Mutating a nanobody against CutA

The target was CutA, a divalent-cation tolerance protein from Synechococcales. The site lay mainly along its C-terminal helix and the tail that follows.

Target sequence: MILVLTTEADEGKAGSLADLLLERGLAACVSLTPVLSRYRWQGELHRESEVQLLIKSTKAQLDALHRLVMERHSYDTPEWLTWPAQSSVAYGNWVAASCFSET

Starting nanobody: EVQLVESGGGQVETGGSLRLSCQASGSISSYDALAWFRQRPGKEREFVATISSSGRYSTYGSSVKGRFTISRDNAKSTVYLQMNSLKPEDTAVYYCYAASRRRQSWGQGTQVTVSS

Predicted structure:
């Protein structure tokens, strides 16, 4: 299976993105976690409350998933981190069976 | 509980075709995924194909994409796997699978043997 990490500005935006991914069959599950982000921008330290999306999907969906996230994400440069994950057999089977290609 | 019964397995020559059927019965509304898996000799079960509840969307394992087609007939509670351009590597027991986040059910499997 493939895990994807991206972060949205708030729970409303993260929830809307997660629901869209699930409706399109591009993920089996999306977990939302409130996070506090710290970063440097224009020479200053910034603090923001954000919502992290952990997307559980498959390699077969990854290109379509990437396109939709880049289209619908509220940031100009969205976080996009992906990695393969080993799962239990039963969980991996459920994830594989719960993702579908678009036309 | 859902019960799944596969049929349509058998022996076929390389390049041939078979159509597998899976009849679902029982509490099928408790499941949101219907799929085919297979177990090749000496290997673990592997994903073959899945189909959405509407029948409009499907996904295939890379080794069968372009050769296999999953379909369903909701009126008959039946899922099909059309297998074309069969290869010796497709020799396996094919299993019907139904899942939700909380439950999974397997059929007993049907043997497909592709001869050289």
């Amino acid at each position: 299976m493939i895990l994807v990490l991206t972060t949205e500005a708030d729970e409303g935006k993260a929830g809307s993105l997660a629901d869209l991914l699930l409706e399109r069959g591009l993920a089996a599950c999306v977990s939302l976690t409130p996070v506090l982000s710290r970063y440097r921008w224009q020479g200053e330290l910034h603090r923001e409350s954000e919502v992290q999306l952990l997307i559980k999907s498959t390699k077969a969906q990854l290109d379509a998933l990437h396109r939709l996230v880049m289209e619908r994400h509220s940031y100009d440069t969205p976080e996009w981190l992906t990695w393969p994950a080993q799962s239990s057999v039963a969980y991996g089977n459920w994830v594989a069976a719960s993702c579908f290609s678009e036309t | 509980e859902v019960q799944l019964v596969e049929s349509g397995g058998g022996q076929v020559e390389t390049g041939g075709s078979l159509r597998l059927s899976c009849q679902a019965s029982g509490s099928i509304s408790s499941y949101d995924a219907l799929a085919w898996f297979r177990q090749r000799p000496g290997k673990e079960r592997e994903f073959v194909a899945t189909i959405s509840s509407s029948g409009r969307y499907s996904t295939y394992g890379s080794s069968v994409k372009g050769r296999f087609t999953i379909s369903r007939d909701n009126a008959k509670s039946t899922v099909y796997l059309q297998m074309n351009s069969l290869k010796p590597e497709d020799t396996a027991v094919y299993y019907c699978y139904a899942a939700s986040r909380r439950r999974q059910s397997w059929g007993q499997g049907t043997q497909v043997t592709v001869s050289s």

All structures and outcomes here were computed rather than measured, and remain unverified predictions. Numbering is sequential along each chain, not by an antibody scheme. Mutations were always in the binder, and each candidate was built from and compared with the reference, the best design up to that point.

The first candidate was Tyr97→Gly/Arg101→Lys, in CDR3. Tyr97 had packed against target Asn93 and Ala97 and hydrogen-bonded to the backbone of target Trp94, on which Arg101 also rested. With these mutations, the binder was predicted to bind far less tightly. The model could not place it reliably, probably because glycine left a gap where the ring had been, though the lysine may have contributed.

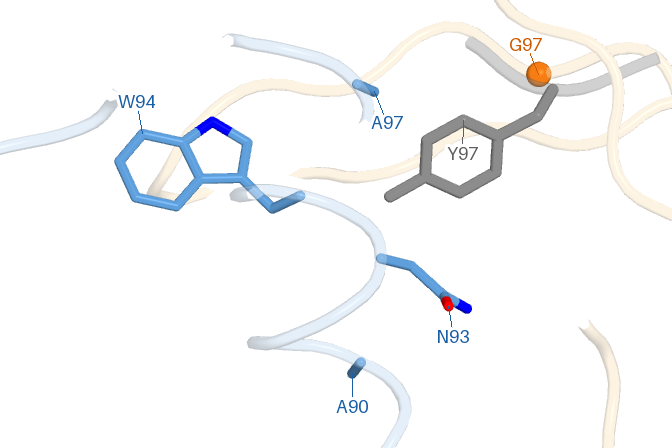
Binder Tyr97→Gly near target Asn93, Trp94 and Ala97, with the old side chain in gray, the new in orange and the target's residues in blue. In every panel, a dashed line is a polar contact in that particular model; the discussion ignores those that don't recur across predictions.

Next came Asp32→Asn/Ser100→Asp. Asp32, in CDR1, had no consistent contact, and Ser100, in CDR3, only grazed target Trp94. The pair made for a better predicted binder and became the reference. Asn32 hydrogen-bonded to target Trp94 and Ser98, and the backbone of Asp100 bonded to the same tryptophan. An amide can donate as well as accept hydrogen bonds, which may have suited this spot, but neither mutation was tested alone.

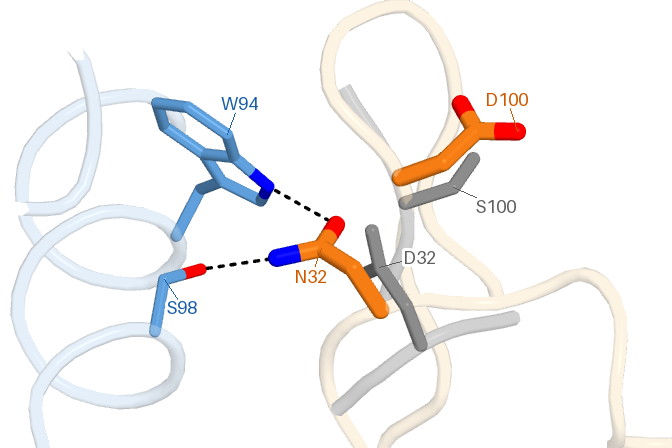
Binder Asp32→Asn/Ser100→Asp with target Trp94 and Ser98.

Tyr97→Trp/Gln104→Ile replaced the tyrosine on the helix and a CDR3 glutamine that packed against target Ala90 and bonded to its backbone. This form performed far worse than the reference in the model. No dependable binding position emerged. Tryptophan may have been too bulky and lacked the tyrosine hydroxyl, while an isoleucine side chain cannot hydrogen-bond.

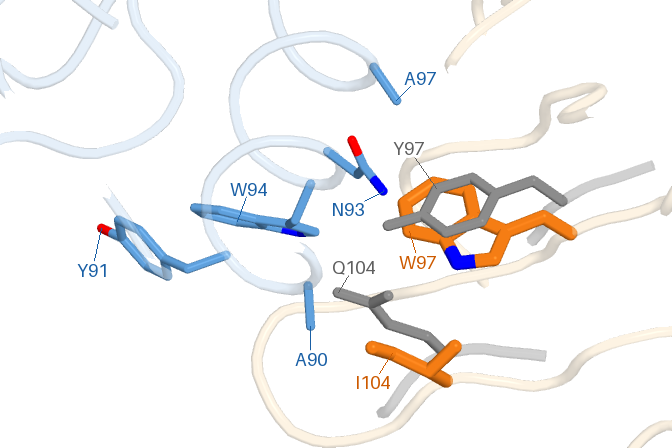
Binder Tyr97→Trp/Gln104→Ile with target Ala90, Asn93, Trp94 and Ala97.

Tyr97→Asp/Arg101→Lys again altered the CDR3 residues that met target Trp94. Predicted engagement fell sharply, and the complex was left uncertain. A short, charged aspartate was presumably a poor substitute for a ring lying against the helix.

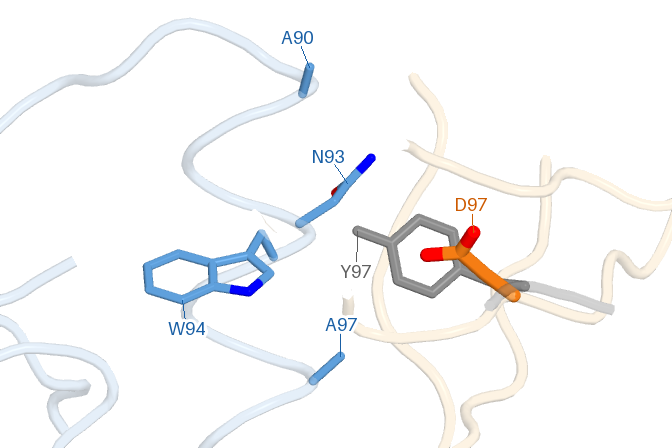
Binder Tyr97→Asp with target Ala90, Asn93, Trp94 and Ala97.

Arg101→Ser/Gln104→Asp shortened the side chains resting on target Trp94 and Ala90, respectively. The binder was expected to bind less tightly. Ser101 made no lasting contact, Asp104 only brushed target Ala90, and the hydrogen bonds from binder Asn32 and Asp100 disappeared. The shorter residues probably could not reach the helix.

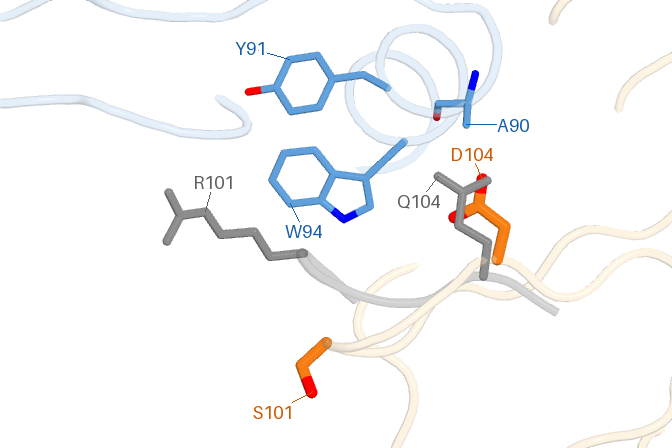
Binder Arg101→Ser/Gln104→Asp with target Ala90, Tyr91 and Trp94.

In Ala33→Leu/Ser58→Lys/Tyr97→Pro, the CDR1 alanine and the tyrosine had both packed against target Ala97, while Ser58, in CDR2, lightly touched target Phe100 and Ser101. The combination made for a far worse predicted binder, with no credible docked arrangement. Proline removed the aromatic ring and may have distorted the backbone, and leucine may have crowded the helix.

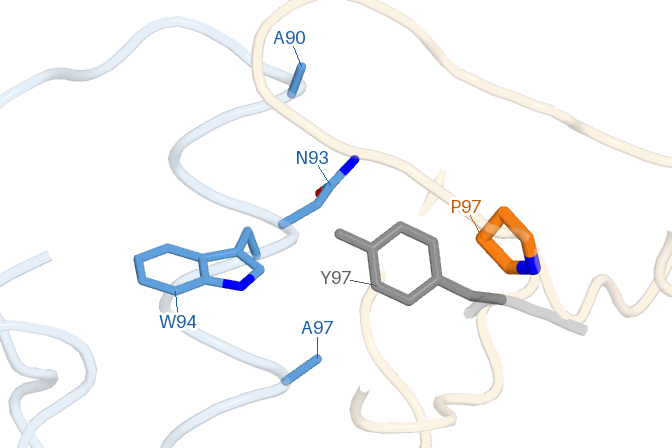
Binder Tyr97→Pro, overlaid on the reference pose, with target Asn93, Trp94 and Ala97.

Thr50→Phe/Thr59→Glu/Arg101→Ile changed two CDR2 threonines and the arginine on target Trp94. Thr50 had packed against target Ala97 and Phe100 and bonded to the former's backbone, and Thr59 had bonded to the backbone of target Cys99 and Ser101. This form was computed to perform far worse than the reference and could not be placed with confidence. Phenylalanine may not have fitted the space of a threonine, and glutamate cannot donate hydrogen bonds to backbone carbonyls, but the causes were not separable.

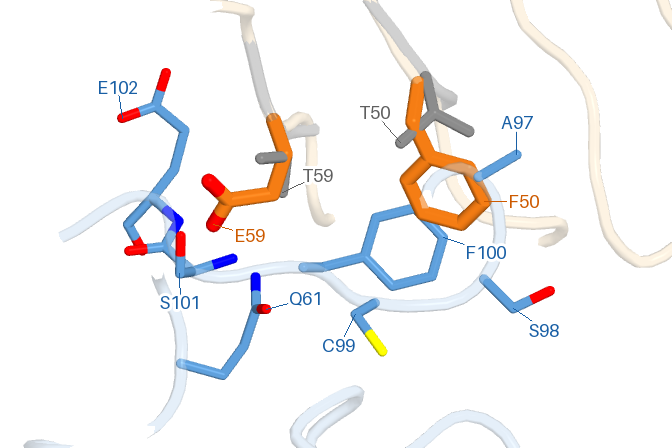
Binder Thr50→Phe/Thr59→Glu, overlaid on the reference pose, with target Ala97, Cys99, Phe100 and Ser101.

Ser53→Arg/Asp100→Thr involved a CDR2 serine with no regular contact and the aspartate whose backbone bonded to target Trp94. Modelled engagement was reduced. Arg53 found no partner and Thr100 kept the backbone bond, but binder Asn32 lost its hydrogen bonds, suggesting an indirect shift in the loops.

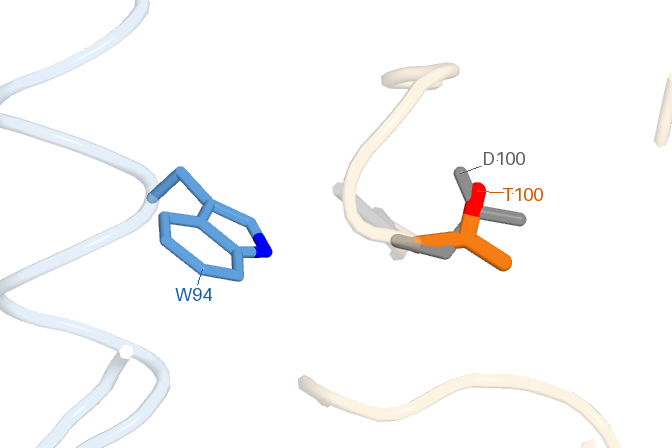
Binder Asp100→Thr with target Trp94.

Asn32→Asp/Tyr97→Leu restored the original residue in place of the asparagine bonded to target Trp94 and Ser98, and changed the tyrosine on the helix. The binder was predicted to bind less tightly. Asp32 merely skimmed target Phe100, and Leu97 target Ala97. Leucine seemed to supply enough bulk to preserve a complex, without the tyrosine's reach or hydrogen bond.

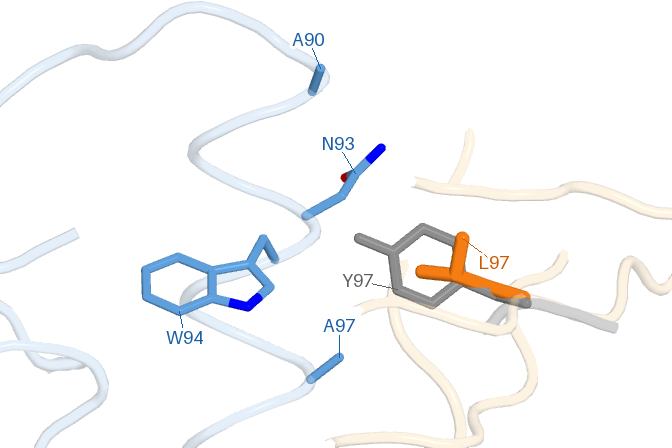
Binder Tyr97→Leu with target Asn93, Trp94 and Ala97.

Asn32→Ser/Ser52→Tyr/Asp100→Glu altered the asparagine and aspartate bonded to target Trp94, plus a CDR2 serine packed against target Phe100. In the model this made for a far worse binder, with no settled position on the target. Tyrosine may have been too large beside the target's ring, though the other mutations could also have been responsible.

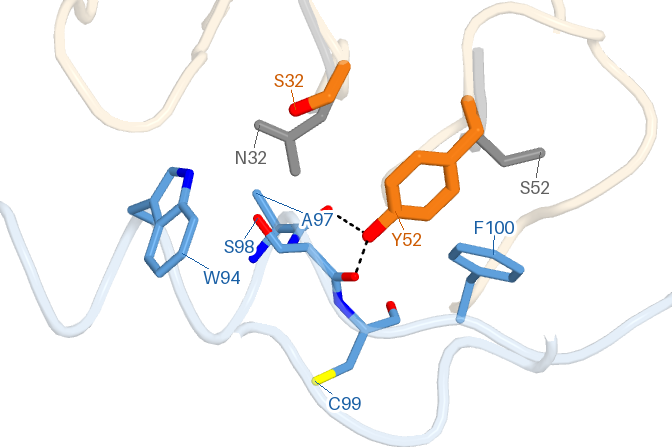
Binder Asn32→Ser/Ser52→Tyr with target Trp94, Ser98 and Phe100.

Tyr31→Val/Arg101→Pro changed a CDR1 tyrosine without stable contacts and the arginine on target Trp94. This form was predicted to perform on a par with the reference, which was retained. Val31 stayed clear of the target and Pro101 still packed against the tryptophan, so a positive charge seemed dispensable there. Binder Asn32 lost its hydrogen bonds and Ala33 its packing, and the contacts did not explain why this cost so little.

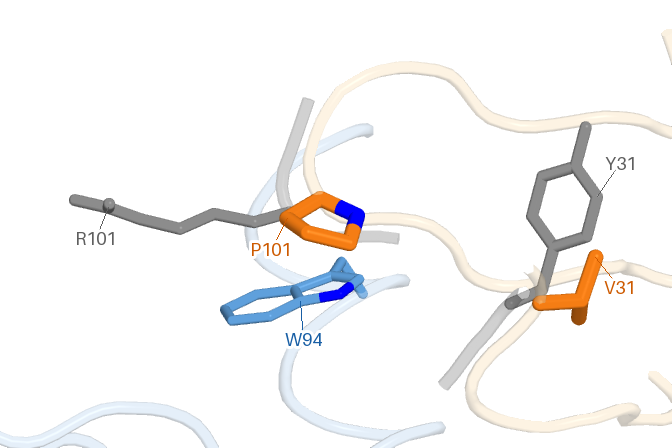
Binder Tyr31→Val/Arg101→Pro with target Trp94.

Asn32→Asp/Tyr97→Gly again removed the amide bonded to target Trp94 and Ser98 and the ring against the helix. Computed engagement was greatly reduced, and no reliable complex formed. This differed from the milder Asn32→Asp/Tyr97→Leu candidate only at binder position 97, so side-chain bulk there evidently mattered.

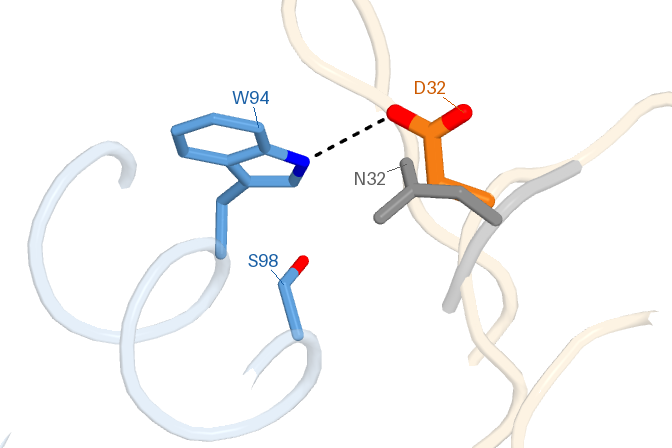
Binder Asn32→Asp with target Trp94 and Ser98.

Ile51→Trp/Tyr57→Ala lay in CDR2, where Ile51 had grazed target Phe100 and Tyr57 had packed against it. The binder was expected to bind less tightly. Trp51 added no real contact, Ala57 only brushed target Phe100, Ser101 and Glu102, and binder Asp100 lost its backbone bond. Either the bulky tryptophan or the loss of packing without replacement could have been the cause.

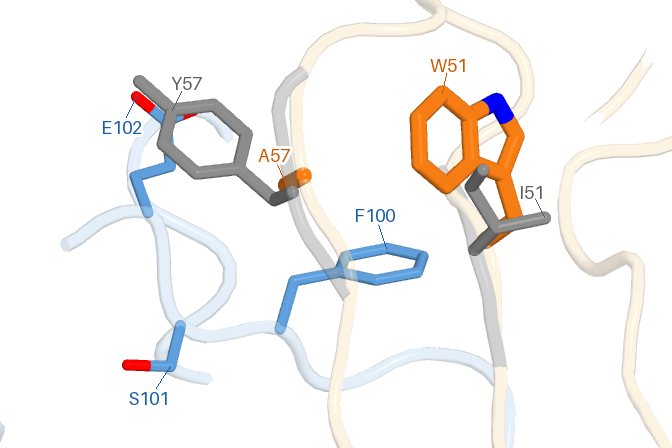
Binder Ile51→Trp/Tyr57→Ala with target Phe100, Ser101 and Glu102.

Ser53→Pro/Tyr57→Gly paired a change at the non-contacting CDR2 serine with removal of the same ring from target Phe100. It made for a better predicted binder and became the reference. Pro53 now packed against target Phe100, though binder Thr50 no longer did, and Gly57 touched the tail only lightly. Binder Arg56 gained a backbone hydrogen bond to target Thr103, and Thr59 bonded to target Gln61. A rigid proline and a flexible glycine may together have let the loop settle closer to the tail.

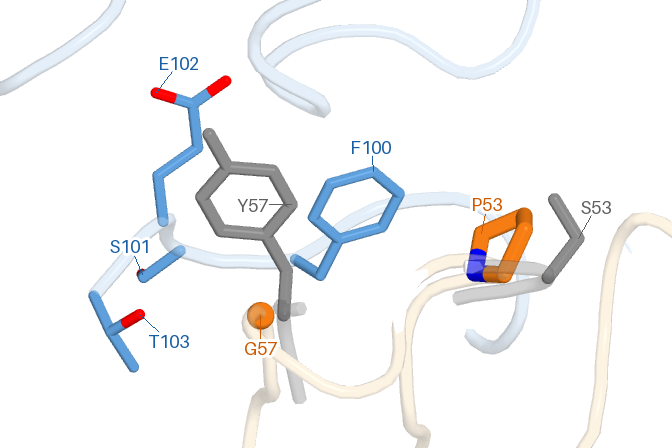
Binder Ser53→Pro/Tyr57→Gly with target Phe100, Ser101, Glu102 and Thr103.

Asn32→Met/Ser52→Val/Tyr97→Arg replaced the asparagine bonded to target Trp94 and Ser98, the serine against target Phe100 and the tyrosine on the helix. This form performed far worse than the reference in the model, and its placement was uncertain. Methionine probably could not reproduce the amide's bonds, nor a flexible, charged arginine the ring's packing.

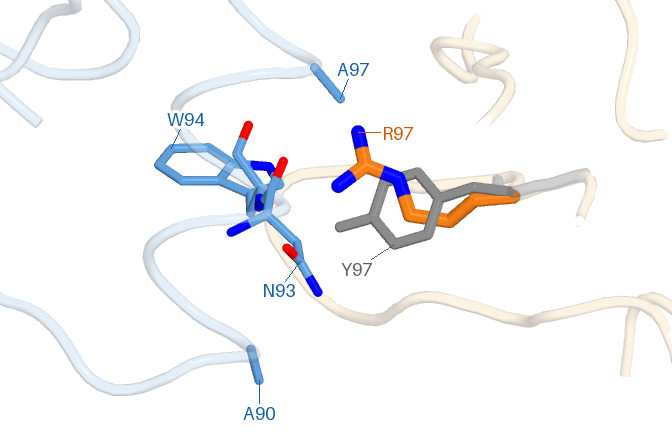
Binder Tyr97→Arg, overlaid on the reference pose, with target Asn93, Trp94 and Ala97.

Pro53→Gly/Ser58→Thr changed the proline on target Phe100 and a serine now paired backbone to backbone with target Ser101. Predicted engagement was comparable, and the reference stood. Thr58 kept the pairing, as a main-chain bond would allow. Gly53 lost contact, but binder Thr50 returned to target Phe100, perhaps compensating.

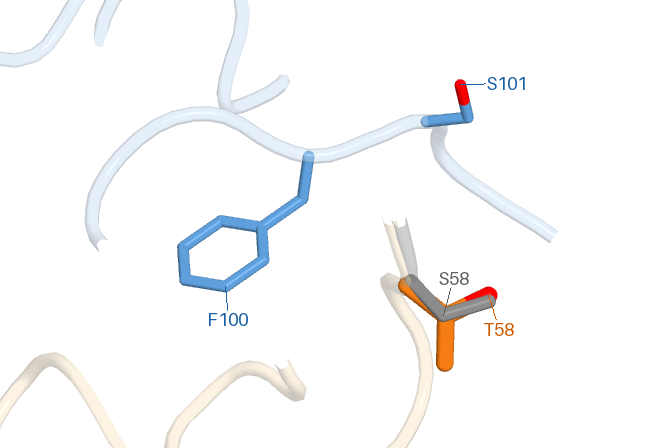
Binder Ser58→Thr with target Phe100 and Ser101.

Gly57→Asn/Arg101→Leu altered the glycine skirting the target's tail and the arginine on target Trp94. The binder was predicted to bind less tightly. Both new residues kept similar contacts, but binder Thr59 lost its bond to target Gln61. The loop may have favored glycine's flexibility, although the contacts gave little explanation and the leucine could not be excluded.

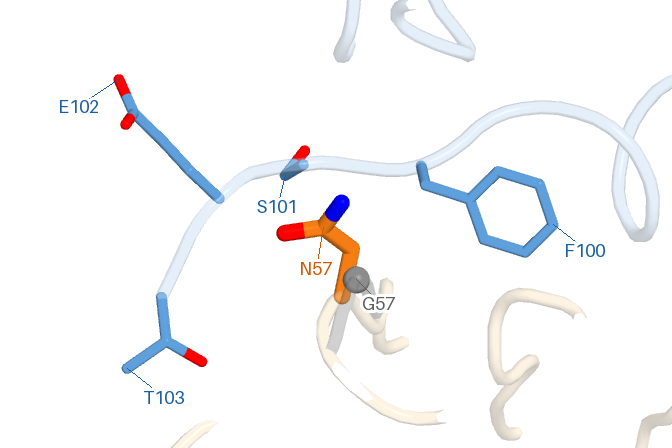
Binder Gly57→Asn with target Phe100, Ser101, Glu102 and Thr103.

Ala35→Tyr/Arg56→Leu changed a CDR1 alanine just touching target Ala97 and a CDR2 arginine whose backbone bonded to target Thr103. The pair made for a far worse modelled binder that could not be docked convincingly. Leucine could in principle keep backbone bonds, so crowding of the helix by tyrosine seemed the likelier cause.

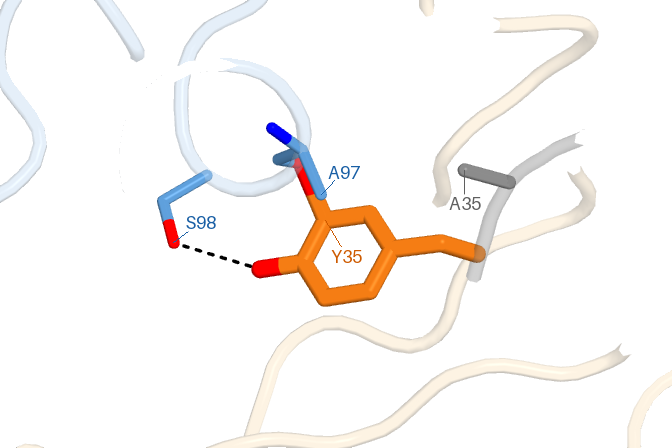
Binder Ala35→Tyr with target Ala97 and Ser98.

Arg56→Thr/Thr59→Trp/Arg103→Thr changed the arginine bonded to target Thr103, the threonine bonded to target Gln61 and the backbone of target Cys99 and Ser101, and a CDR3 arginine with no persistent contact. This form was predicted to perform far better than the reference and replaced it. Trp59 traded hydrogen bonds for packing against target Ala60, Gln61, Phe100 and Ser101. Thr56 kept the backbone bonds and added a hydrogen bond to target Glu102, binder Thr103 stayed out of contact, and Asn32 gained packing on target Trp94. The broad indole plausibly bridged the tail and a neighboring helix, but no mutation was isolated.

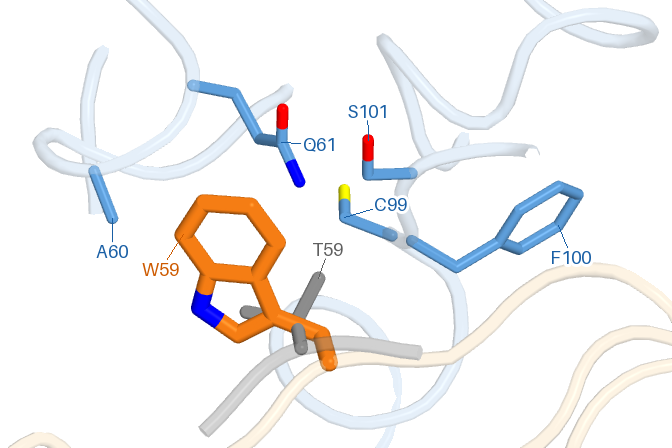
Binder Thr59→Trp with target Ala60, Gln61, Phe100 and Ser101.

That candidate was the best overall, with a confidently modelled interface and a far better predicted outcome than the start. It carried Asp32→Asn/Ser53→Pro/Arg56→Thr/Tyr57→Gly/Thr59→Trp/Ser100→Asp/Arg103→Thr.

Final nanobody: EVQLVESGGGQVETGGSLRLSCQASGSISSYNALAWFRQRPGKEREFVATISPSGTGSWYGSSVKGRFTISRDNAKSTVYLQMNSLKPEDTAVYYCYAADRRTQSWGQGTQVTVSS

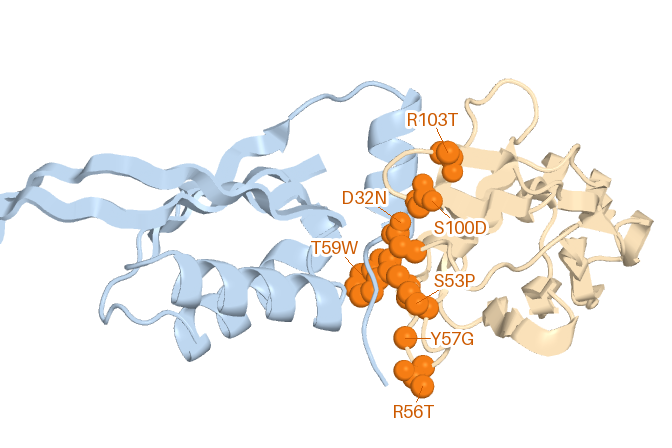
The whole final complex, with the target in pale blue, the binder in pale orange and side chains that differ from the start as orange spheres.

Along the target's helix, the predictions favored a binder with Tyr97, combining ring packing with a hydrogen bond to the target backbone. Every candidate that replaced it fared worse, though each carried other mutations. They also favored an amide at binder position 32, facing target Trp94 and Ser98, and the long, polar Gln104 reaching target Ala90. Binder Asp100 held target Trp94 through its backbone, and position 101 seemed to need packing there more than charge. Framework Phe37 and Phe47, never varied, covered target Asn93, Ala96 and Ala97.

Along the tail, the predictions favored backbone pairing from binder positions 56 and 58, a small hydroxyl at 56 for target Glu102, glycine at 57, compact residues at 52 and 53 around target Phe100, and a large aromatic at 59. The changes to avoid were losing Tyr97, shortening positions 101 and 104 together, and adding bulk at binder Ala33, Ala35, Thr50 or Ser52, where the target appeared to leave little room. All these preferences were inferred from mutations made in combination.